Changing an antibody against Gordonia GrpE

The target was GrpE from the bacterium Gordonia, a member of the family of nucleotide exchange factors for the chaperone DnaK. The site was a stretch of loops and short strands beside a helix, with several acidic side chains among small and hydrophobic ones.

The target sequence, possibly a single domain: MNDVDAADRMQQLAERVEDLTRVVVRQGQALDQLVDADRARSAGPDLPLLVELFAIFVDADACARTDAAFAAIAGSLERLITGRGGEIINPSVGDAFEVSTMEAVDVRPVDGDATPRTVAELIRPGLLVGPRSVRPAMVTVFGD

The starting antibody Fv: VH: EVQLQQSGAELVKPGASVKLSCTASGFSIDRYSMHWVKQRPEQGLEWIGRIDPERGYIKYDPKFQGKATITADTSSNTAYLQLSSLTSEDTAVYYCARQDPLQYWGQGTTLTVSS VL: DIVLTQSQKFMSTSVGDRVSVTCKASQNVHNSVAWYQQKPGQSPKALIYSADWRFSGVPDRFTGSGSGTDFTLTISNVQSEDLAEYFCQQYFGYRATFGGGTKLEIK

The two are predicted to dock like this:
């Protein structure tokens, strides 16, 4: 591959990144409009809307570590969810397992300094609305 | 062995900013939530917030929104707490901790905000 | 806000006694409660998680109990080294809040 071919590929990548950024910004703006409309129609939690926003949050959050546009969308979705009475449950390794907000999809043996009944891996965040776990966080846990 | 080593005591003037550090050994901070807690003698313990450094996911108690900024540098295995627009109310001992609930604690950093 | 109330700010006891430190939550926190010990001049040490599970290395004389809104840390056979302040913490949801603490004095 010569220098001209490398420069062409870099230009194409830059254009792809810019295109993805514009799409992500438009999605964030559309989500802000949904928040505003929902507030005008509702005085309490709208579980179907919160569940839909949570699904989008999970997707954006999965990309957020490597892409600032997705991190911004995930942040906006979290603010939207929080403003409507929702709460993201995001366990980390070593956090205590709590059946009220989490579901264990697998159990692994305690190793190293791990404590029994703690999170070994986060599979998916959860959604809490008021006192109710609407979508449990999905985790693997360290056993007894 | 899991250890959290915090930066030394700070004496700063009102209106300034300060950045406290918490360096982990015996584990990688990118795998665990890192928390910050404020302690004042008459007000007890107050949770400031947490970061998941791998994902960059950050949560704050509403009382610390705009006051505190939590960051992490996984290459140096260090979490940071920045406090802005300091007042006498920010005079406290600040702890870092790993996990929820807070199983492993740093030794604390004393911050004094004085004219 | 979930407020945790430790109604006893100070307790006095003797070596060998049994004492109970109480913590009341303003709303249901299920089993999402931890207990900490803080000795003078030291950082807090975790004792109990999930209301009644001891962390590794915590002596059997420390027992947690309760669920929902009412929680208790019981110290049986109190030792002189148990001179400390004891805090409850809730971690239901993303926000942690702490009880005001109970100072245990040993006579």
């Amino acid at each position: 591959m010569n220098d001209v071919d490398a420069a062409d590929r870099m230009q194409q990548l830059a254009e792809r990144v810019e295109d993805l950024t514009r799409v992500v910004v438009r999605q964030g703006q559309a989500l802000d409009q949904l928040v505003d409309a929902d507030r005008a129609r509702s005085a309490g939690p709208d579980l179907p809307l919160l569940v839909e926003l949570f699904a989008i949050f999970v997707d954006a959050d999965a990309c957020a570590r490597t892409d600032a546009a997705f991190a911004a969308i995930a942040g906006s979705l979290e603010r939207l969810i929080t403003g409507r009475g929702g709460e993201i449950i995001n366990p980390s390794v070593g956090d205590a397992f709590e059946v009220s907000t989490m579901e264990a999809v697998d159990v692994r043996p305690v190793d190293g300094d791990a404590t029994p009944r703690t999170v070994a891996e986060l599979i998916r965040p959860g959604l809490l609305v008021g006192p109710r776990s609407v979508r449990p966080a999905m985790v693997t846990v360290f056993g007894d | 062995e899991v250890q959290l080593q915090q930066s030394g005591a700070e004496l700063v003037k009102p209106g300034a900013s300060v950045k406290l550090s918490c360096t982990a050994s015996g584990f990688s901070i990118d795998r665990y939530s890192m928390h910050w807690v404020k302690q004042r003698p008459e007000q007890g313990l107050e949770w400031i917030g947490r970061i998941d450094p791998e994902r960059g996911y950050i949560k704050y108690d509403p009382k610390f929104q705009g006051k505190a900024t939590i960051t992490a540098d996984t290459s140096s295995n260090t979490a940071y707490l920045q406090l802005s627009s300091l007042t006498s109310e920010d005079t406290a001992v600040y702890y870092c901790a790993r996990q929820d609930p807070l199983q492993y604690w740093g030794q604390g950093t004393t911050l004094t905000v004085s004219s | 806000d979930i407020v945790l109330t430790q109604s006893q700010k100070f307790m006095s006891t003797s070596v060998g006694d049994r004492v109970s430190v109480t913590c009341k939550a303003s709303q249901n926190v299920h089993n999402s409660v931890a207990w900490y010990q803080q000795k003078p001049g030291q950082s807090p040490k975790a004792l109990i998680y999930s209301a009644d599970w001891r962390f590794s290395g915590v002596p059997d004389r420390f027992t947690g109990s309760g669920s929902g809104t009412d929680f208790t840390l019981t110290i049986s056979n109190v030792q002189s080294e148990d001179l400390a302040e004891y805090f409850c913490q809730q971690y239901f949801g993303y926000r942690a809040t702490f009880g005001g603490g109970t100072k245990l004095e040993i006579k």

Antibody residues are marked HC (heavy chain) or LC (light chain) and numbered sequentially along each chain; unmarked residues are the target's. Every structure and outcome here was computed, and none was measured. Each mutant was compared with the parent, meaning the best design up to that point.

With HC S33N, HC R55Q and LC F92H together, predicted affinity fell sharply. In the parent, HC S33 hydrogen-bonded to D95, HC R55 formed a salt bridge with D61, and LC F92 lay against T101 and L128. The mutant could not be placed reliably on the target, and no single change could be blamed.

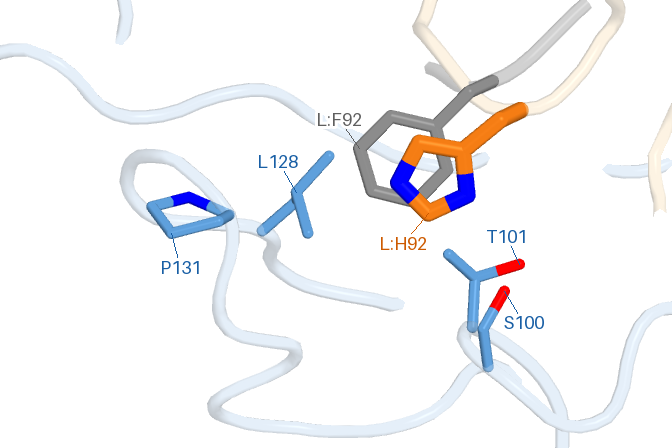
LC F92H overlaid on the parent's pose, with the old side chain gray, the new one orange, and target S100, T101, L128 and P131 blue. Here and below, any dashes link polar atoms that lie close in one sampled model; the text counts only contacts that most of the models share.

The short version for HC R31D: much worse predicted binding. This CDR-H1 arginine only grazed V93, yet the mutant had no dependable pose. So faint a contact did not explain the loss, though swapping a positive charge for a negative one may have suited the acidic site poorly.

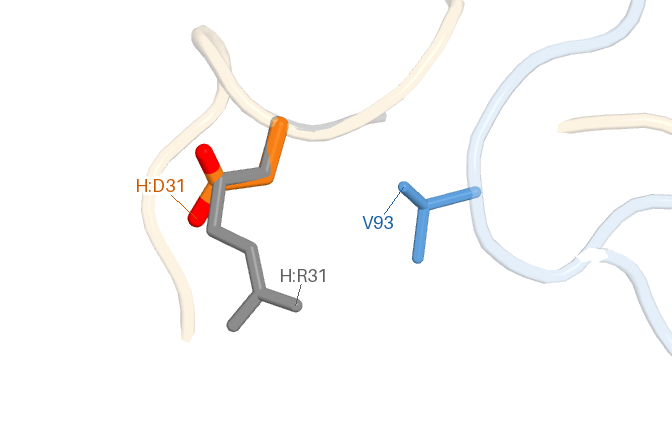
HC R31D overlaid on the parent's pose, beside target V93.

Predicted affinity following HC R55D, HC Y57W and LC W53D turned out far lower. The original residues had met, respectively, D61; F57, E78 and N90; and R117. No convincing complex emerged. An aspartate in place of D61's partner could have been repelled, but that change was not isolated.

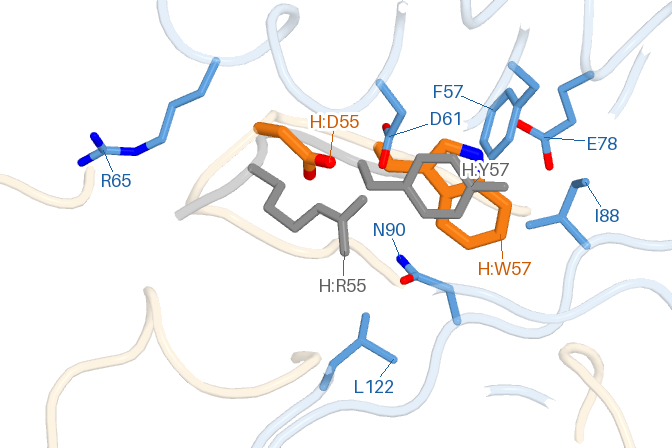
HC Y57W and HC R55D overlaid on the parent's pose, near target F57, D61, E78 and N90.

The computed verdict on HC R50S, HC D100E and LC Y94S was greatly reduced binding. HC R50 had paired with D95 and bonded to the N90 backbone, HC D100 had used its backbone to hold D95 and A96, and LC Y94 had rested on E87. With no trustworthy pose, the cause stayed open.

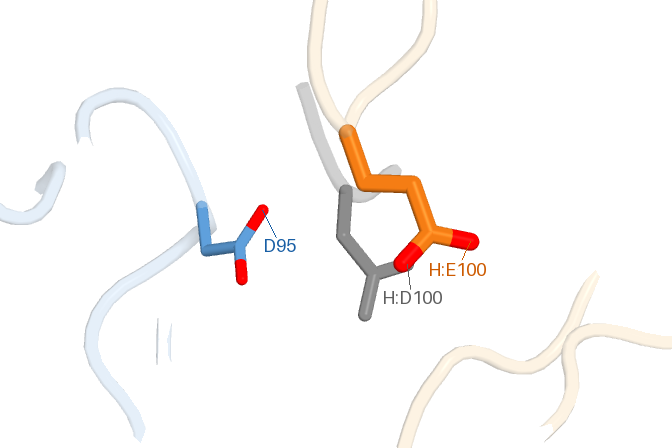
HC D100E beside target D95.

When the binder carried LC G93R, its predicted affinity held about steady, and the parent stayed. The new CDR-L3 arginine made a salt bridge with E87, which glycine had only brushed. However, LC Y94 let go of E87 and LC F92 left L128, so gains and losses may have cancelled.

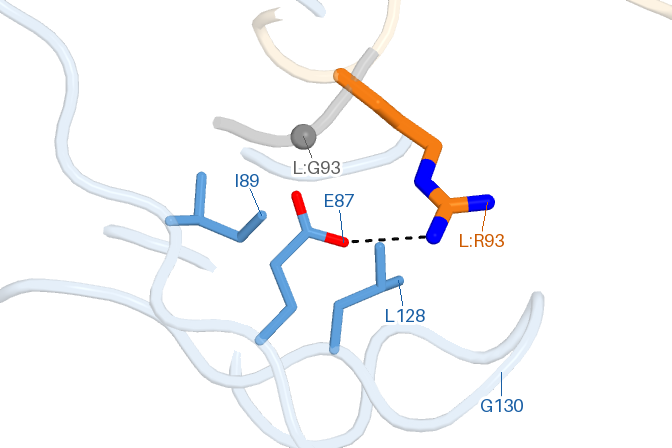
LC G93R with target E87, I89, L128 and G130.

For LC W53H, the short version was much better expected binding, and it became the parent. The smaller, more polar ring in CDR-L2 sat against R117, as tryptophan had. Elsewhere, LC F92 reached P131, HC R55 traded D61 for the L122 backbone, and HC E54 left R65. The interface may have settled differently, but these contacts did not clearly explain so large a gain.

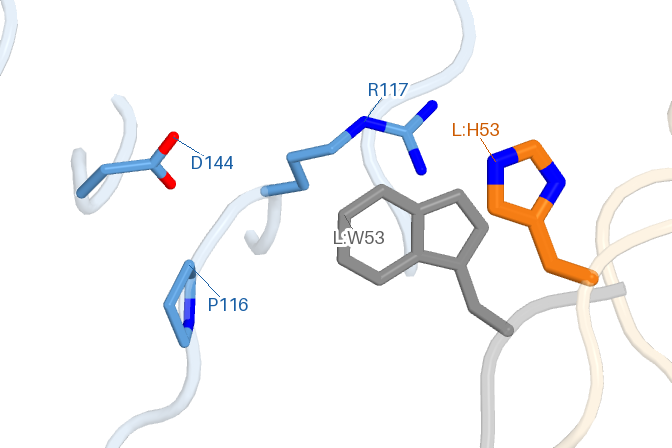
LC W53H with target P116, R117 and D144.

Modelled affinity after LC F92G came out far lower. The CDR-L3 phenylalanine had covered T101, L128 and P131, whereas glycine merely skimmed E98 and S100. HC K59 also switched its salt bridge from E78 to E87. Uncovering that largely nonpolar patch was the probable cost.

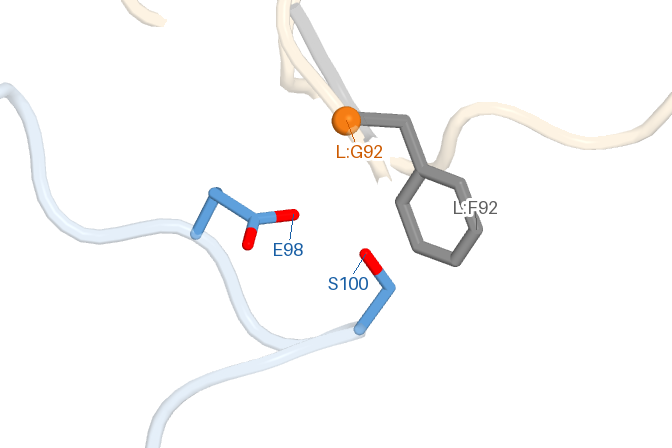
LC F92G near target E98 and S100, with the parent overlaid on the mutant's pose.

The verdict on HC Q99N was improved predicted binding, and the change was kept. Shorter by one methylene, this CDR-H3 amide hydrogen-bonded to the backbone of V93 instead of G94, while still resting on G94. Its reach may have fitted the loop better. HC Q103 also gained a bond to T115 and HC R55 returned from L122 to D61, although HC K59 lost E78.

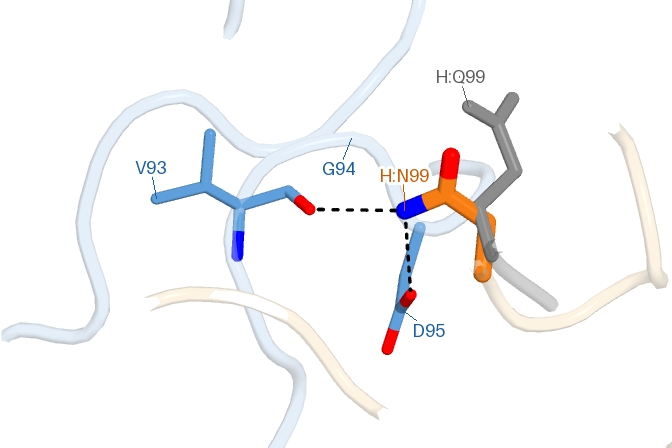
HC Q99N with target V93, G94 and D95.

With HC Y57W alone, expected affinity stayed about level, and the parent was retained. By now this CDR-H2 tyrosine hydrogen-bonded to D61 and leaned on N90. Tryptophan kept N90, gave up the bond and reached P125, apparently an even trade of polar contact for packing.

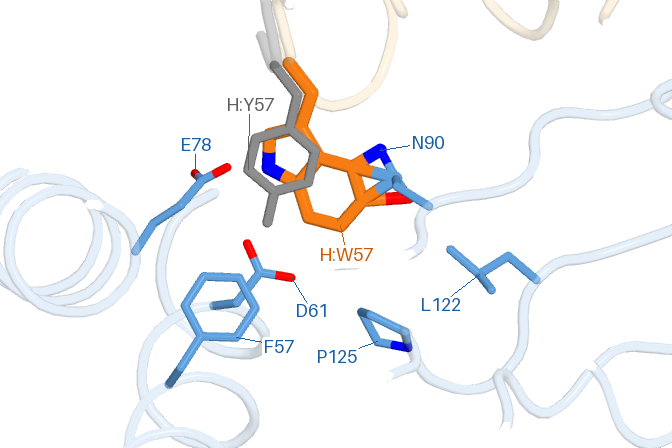
HC Y57W with nearby target residues including D61, N90 and P125.

In short, LC Y49H meant much worse modelled binding. This framework tyrosine had lain against T115 and bonded to the P116 backbone; the shorter histidine met A96 instead. LC S50 and LC Y91 both lost hydrogen bonds to E98, while LC S32 gained one. The tyrosine may therefore have helped position its neighbours too.

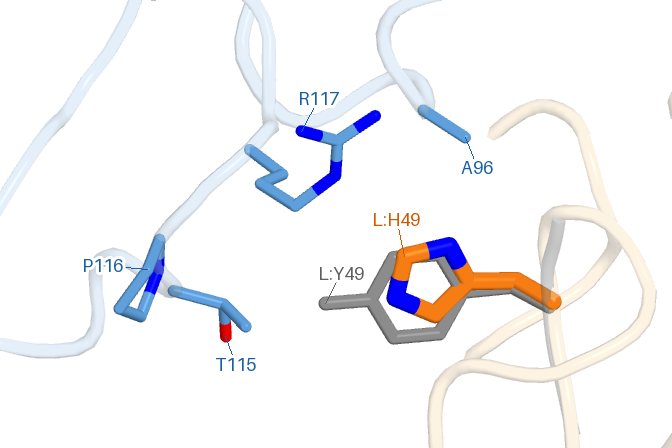
LC Y49H with target A96, T115, P116 and R117.

Computed affinity following HC R55Y, LC S50L and LC Y94N was far lower. The changes removed the charge that paired with D61, a hydroxyl that bonded to E98 and a ring that covered E87. Any of these could have mattered, and the mutant had no credible pose to inspect.

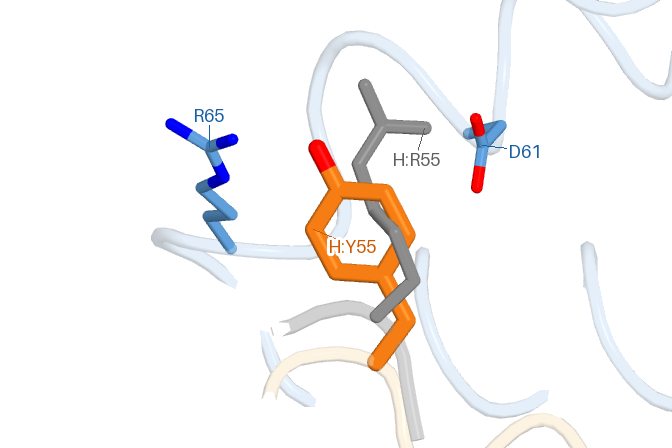
HC R55Y overlaid on the parent's pose, near target D61 and R65.

The predicted verdict on LC H30I was reduced binding. Both side chains at this CDR-L1 position touched S100, and HC R55 picked up L122, so the contacts offered no clear reason. A polar ring may simply have been a better neighbour for serine than a branched hydrocarbon.

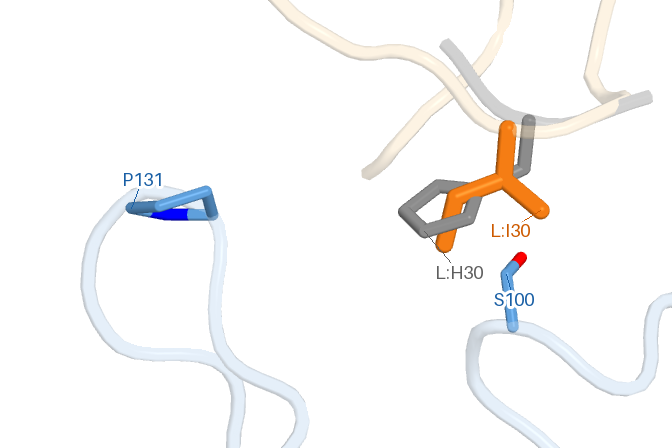
LC H30I with target S100 and P131.

When the binder carried HC Y57G, LC S32H and LC Y91P, its modelled affinity dropped steeply. Glycine abandoned D61 and N90, and proline lost the tyrosine's packing against A96 and E98 and its bond to E98. The histidine added hydrogen bonds to E98 and S100, but these apparently could not offset the removal of two aromatic rings.

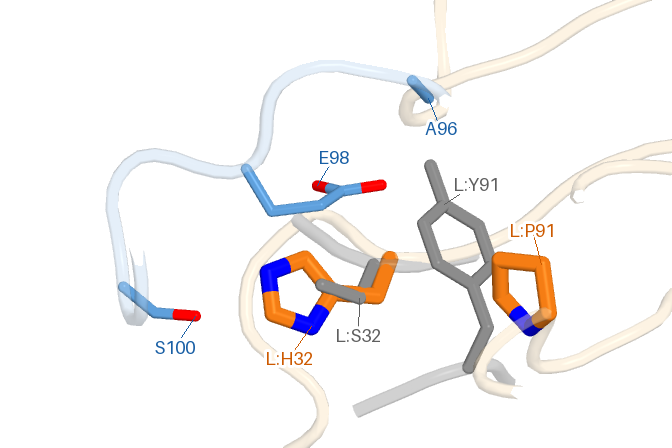
LC S32H and LC Y91P with target A96, E98 and S100.

The short version for HC R31E: binding was predicted to be far weaker. In this parent, the arginine lay against V93 and shared a backbone hydrogen bond with it. Glutamate hardly reached V93, the pose shifted, and HC K59 lost its bond to the I88 backbone. Both acids had now fared badly here, suggesting a need for arginine or an intolerance of negative charge.

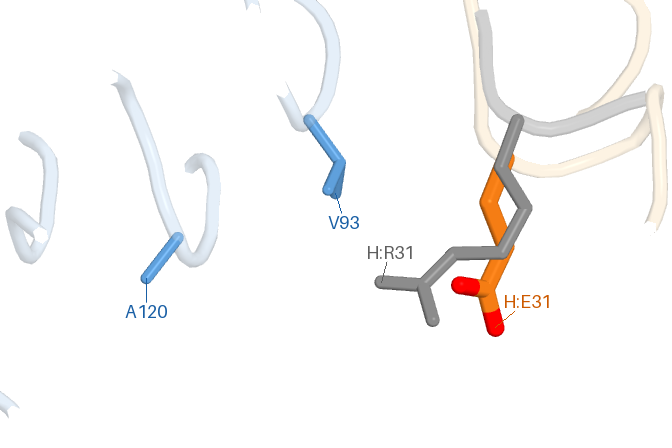
HC R31E with target V93 and A120.

Predicted affinity following HC D100N turned out essentially unchanged, and the change was not kept. Asparagine removed a negative charge close to D95 while preserving the backbone bonds to D95 and A96, and CDR-H2 gained hydrogen bonds. This CDR-H3 position seemed to work mainly through its backbone, with the charge costing little.

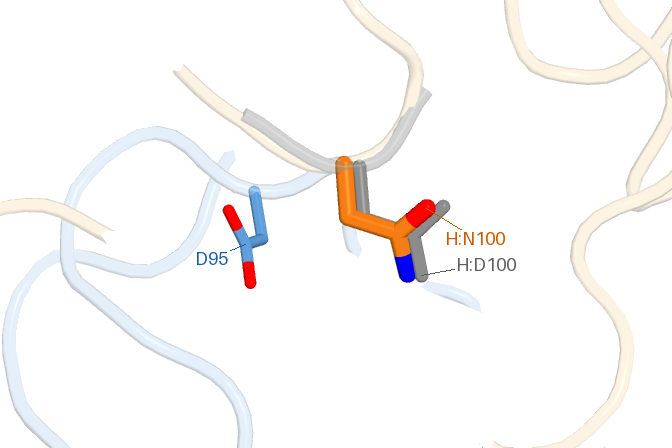
HC D100N beside target D95.

The computed verdict on HC R55K, HC Y57W and LC F55Y was improved binding, making this mutant the parent. Arginine had paired with D61 but sat near the positive R65; lysine instead hydrogen-bonded to N90, S92 and the P91 backbone. Tryptophan kept N90 and bonded to E78, which HC K59 regained at the expense of I88. LC Y55 touched T115, where phenylalanine had made no lasting contact. Since HC Y57W alone had been neutral, the gain probably needed at least one of the other changes.

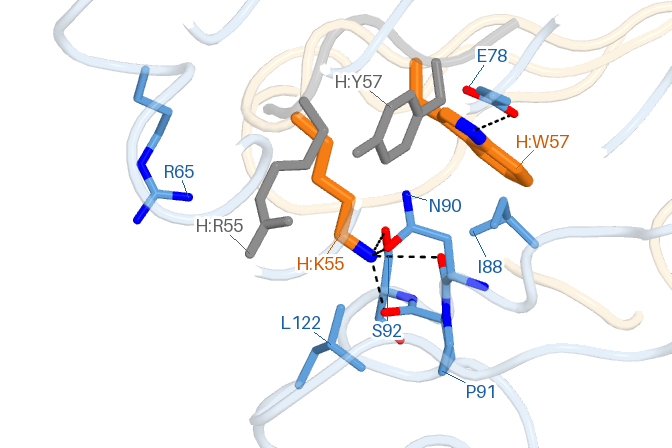
HC R55K and HC Y57W with target R65, E78, N90, P91 and S92.

With LC Y91P alone, predicted affinity fell sharply. The CDR-L3 tyrosine had engaged A96 and E98, while proline held on to nothing, and across the interface HC S33 lost D95. Proline removed both ring and hydroxyl and may have bent the loop, consistent with the earlier triple mutant that included it.

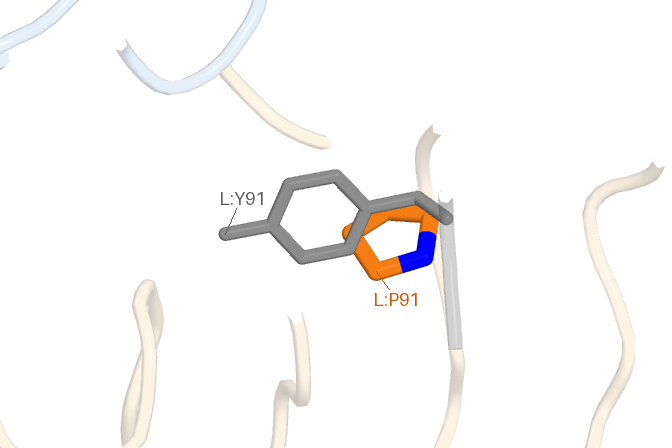
LC Y91P, with the parent overlaid on the mutant's pose.

The best design overall carried HC R55K, HC Y57W, HC Q99N, LC W53H and LC F55Y. It had a confidently modelled interface and was predicted to bind far better than the start.

Its sequence: VH: EVQLQQSGAELVKPGASVKLSCTASGFSIDRYSMHWVKQRPEQGLEWIGRIDPEKGWIKYDPKFQGKATITADTSSNTAYLQLSSLTSEDTAVYYCARNDPLQYWGQGTTLTVSS VL: DIVLTQSQKFMSTSVGDRVSVTCKASQNVHNSVAWYQQKPGQSPKALIYSADHRYSGVPDRFTGSGSGTDFTLTISNVQSEDLAEYFCQQYFGYRATFGGGTKLEIK

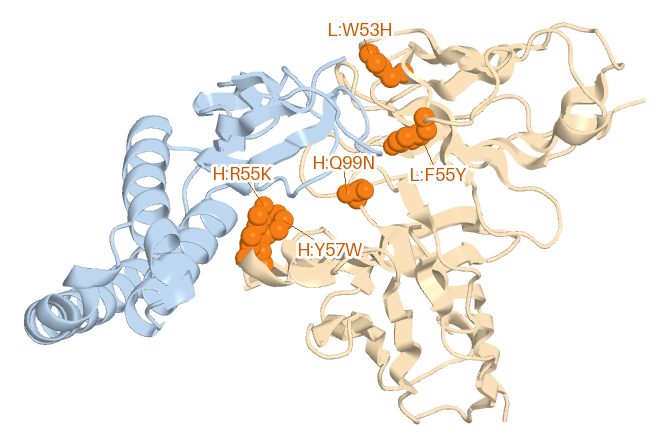
The final complex, with the target pale blue, the binder pale orange and the changed side chains as orange spheres.

For this target, the predictions favored a light chain that kept its key aromatics: LC Y49 against T115 and P116, LC Y91 against A96 and E98, and LC F92 over T101, L128 and P131. Bigger was not always better, since histidine was strongly preferred to tryptophan at LC 53, beside R117.

On the heavy chain, they favored polar groups along the loop from N90 to A96: a short amide at HC 99, arginine at HC 31, and backbone bonds from either aspartate or asparagine at HC 100. HC S33 and HC R50 held D95, though neither was changed alone. Lysine at HC 55, tryptophan at HC 57 and tyrosine at LC 55 were favored as a set. The predictions argued against acids at HC 31, isoleucine at LC 30, and shrinking or removing the rings at LC 49, 91 and 92, and they gave no reward for a new salt bridge that displaced existing contacts.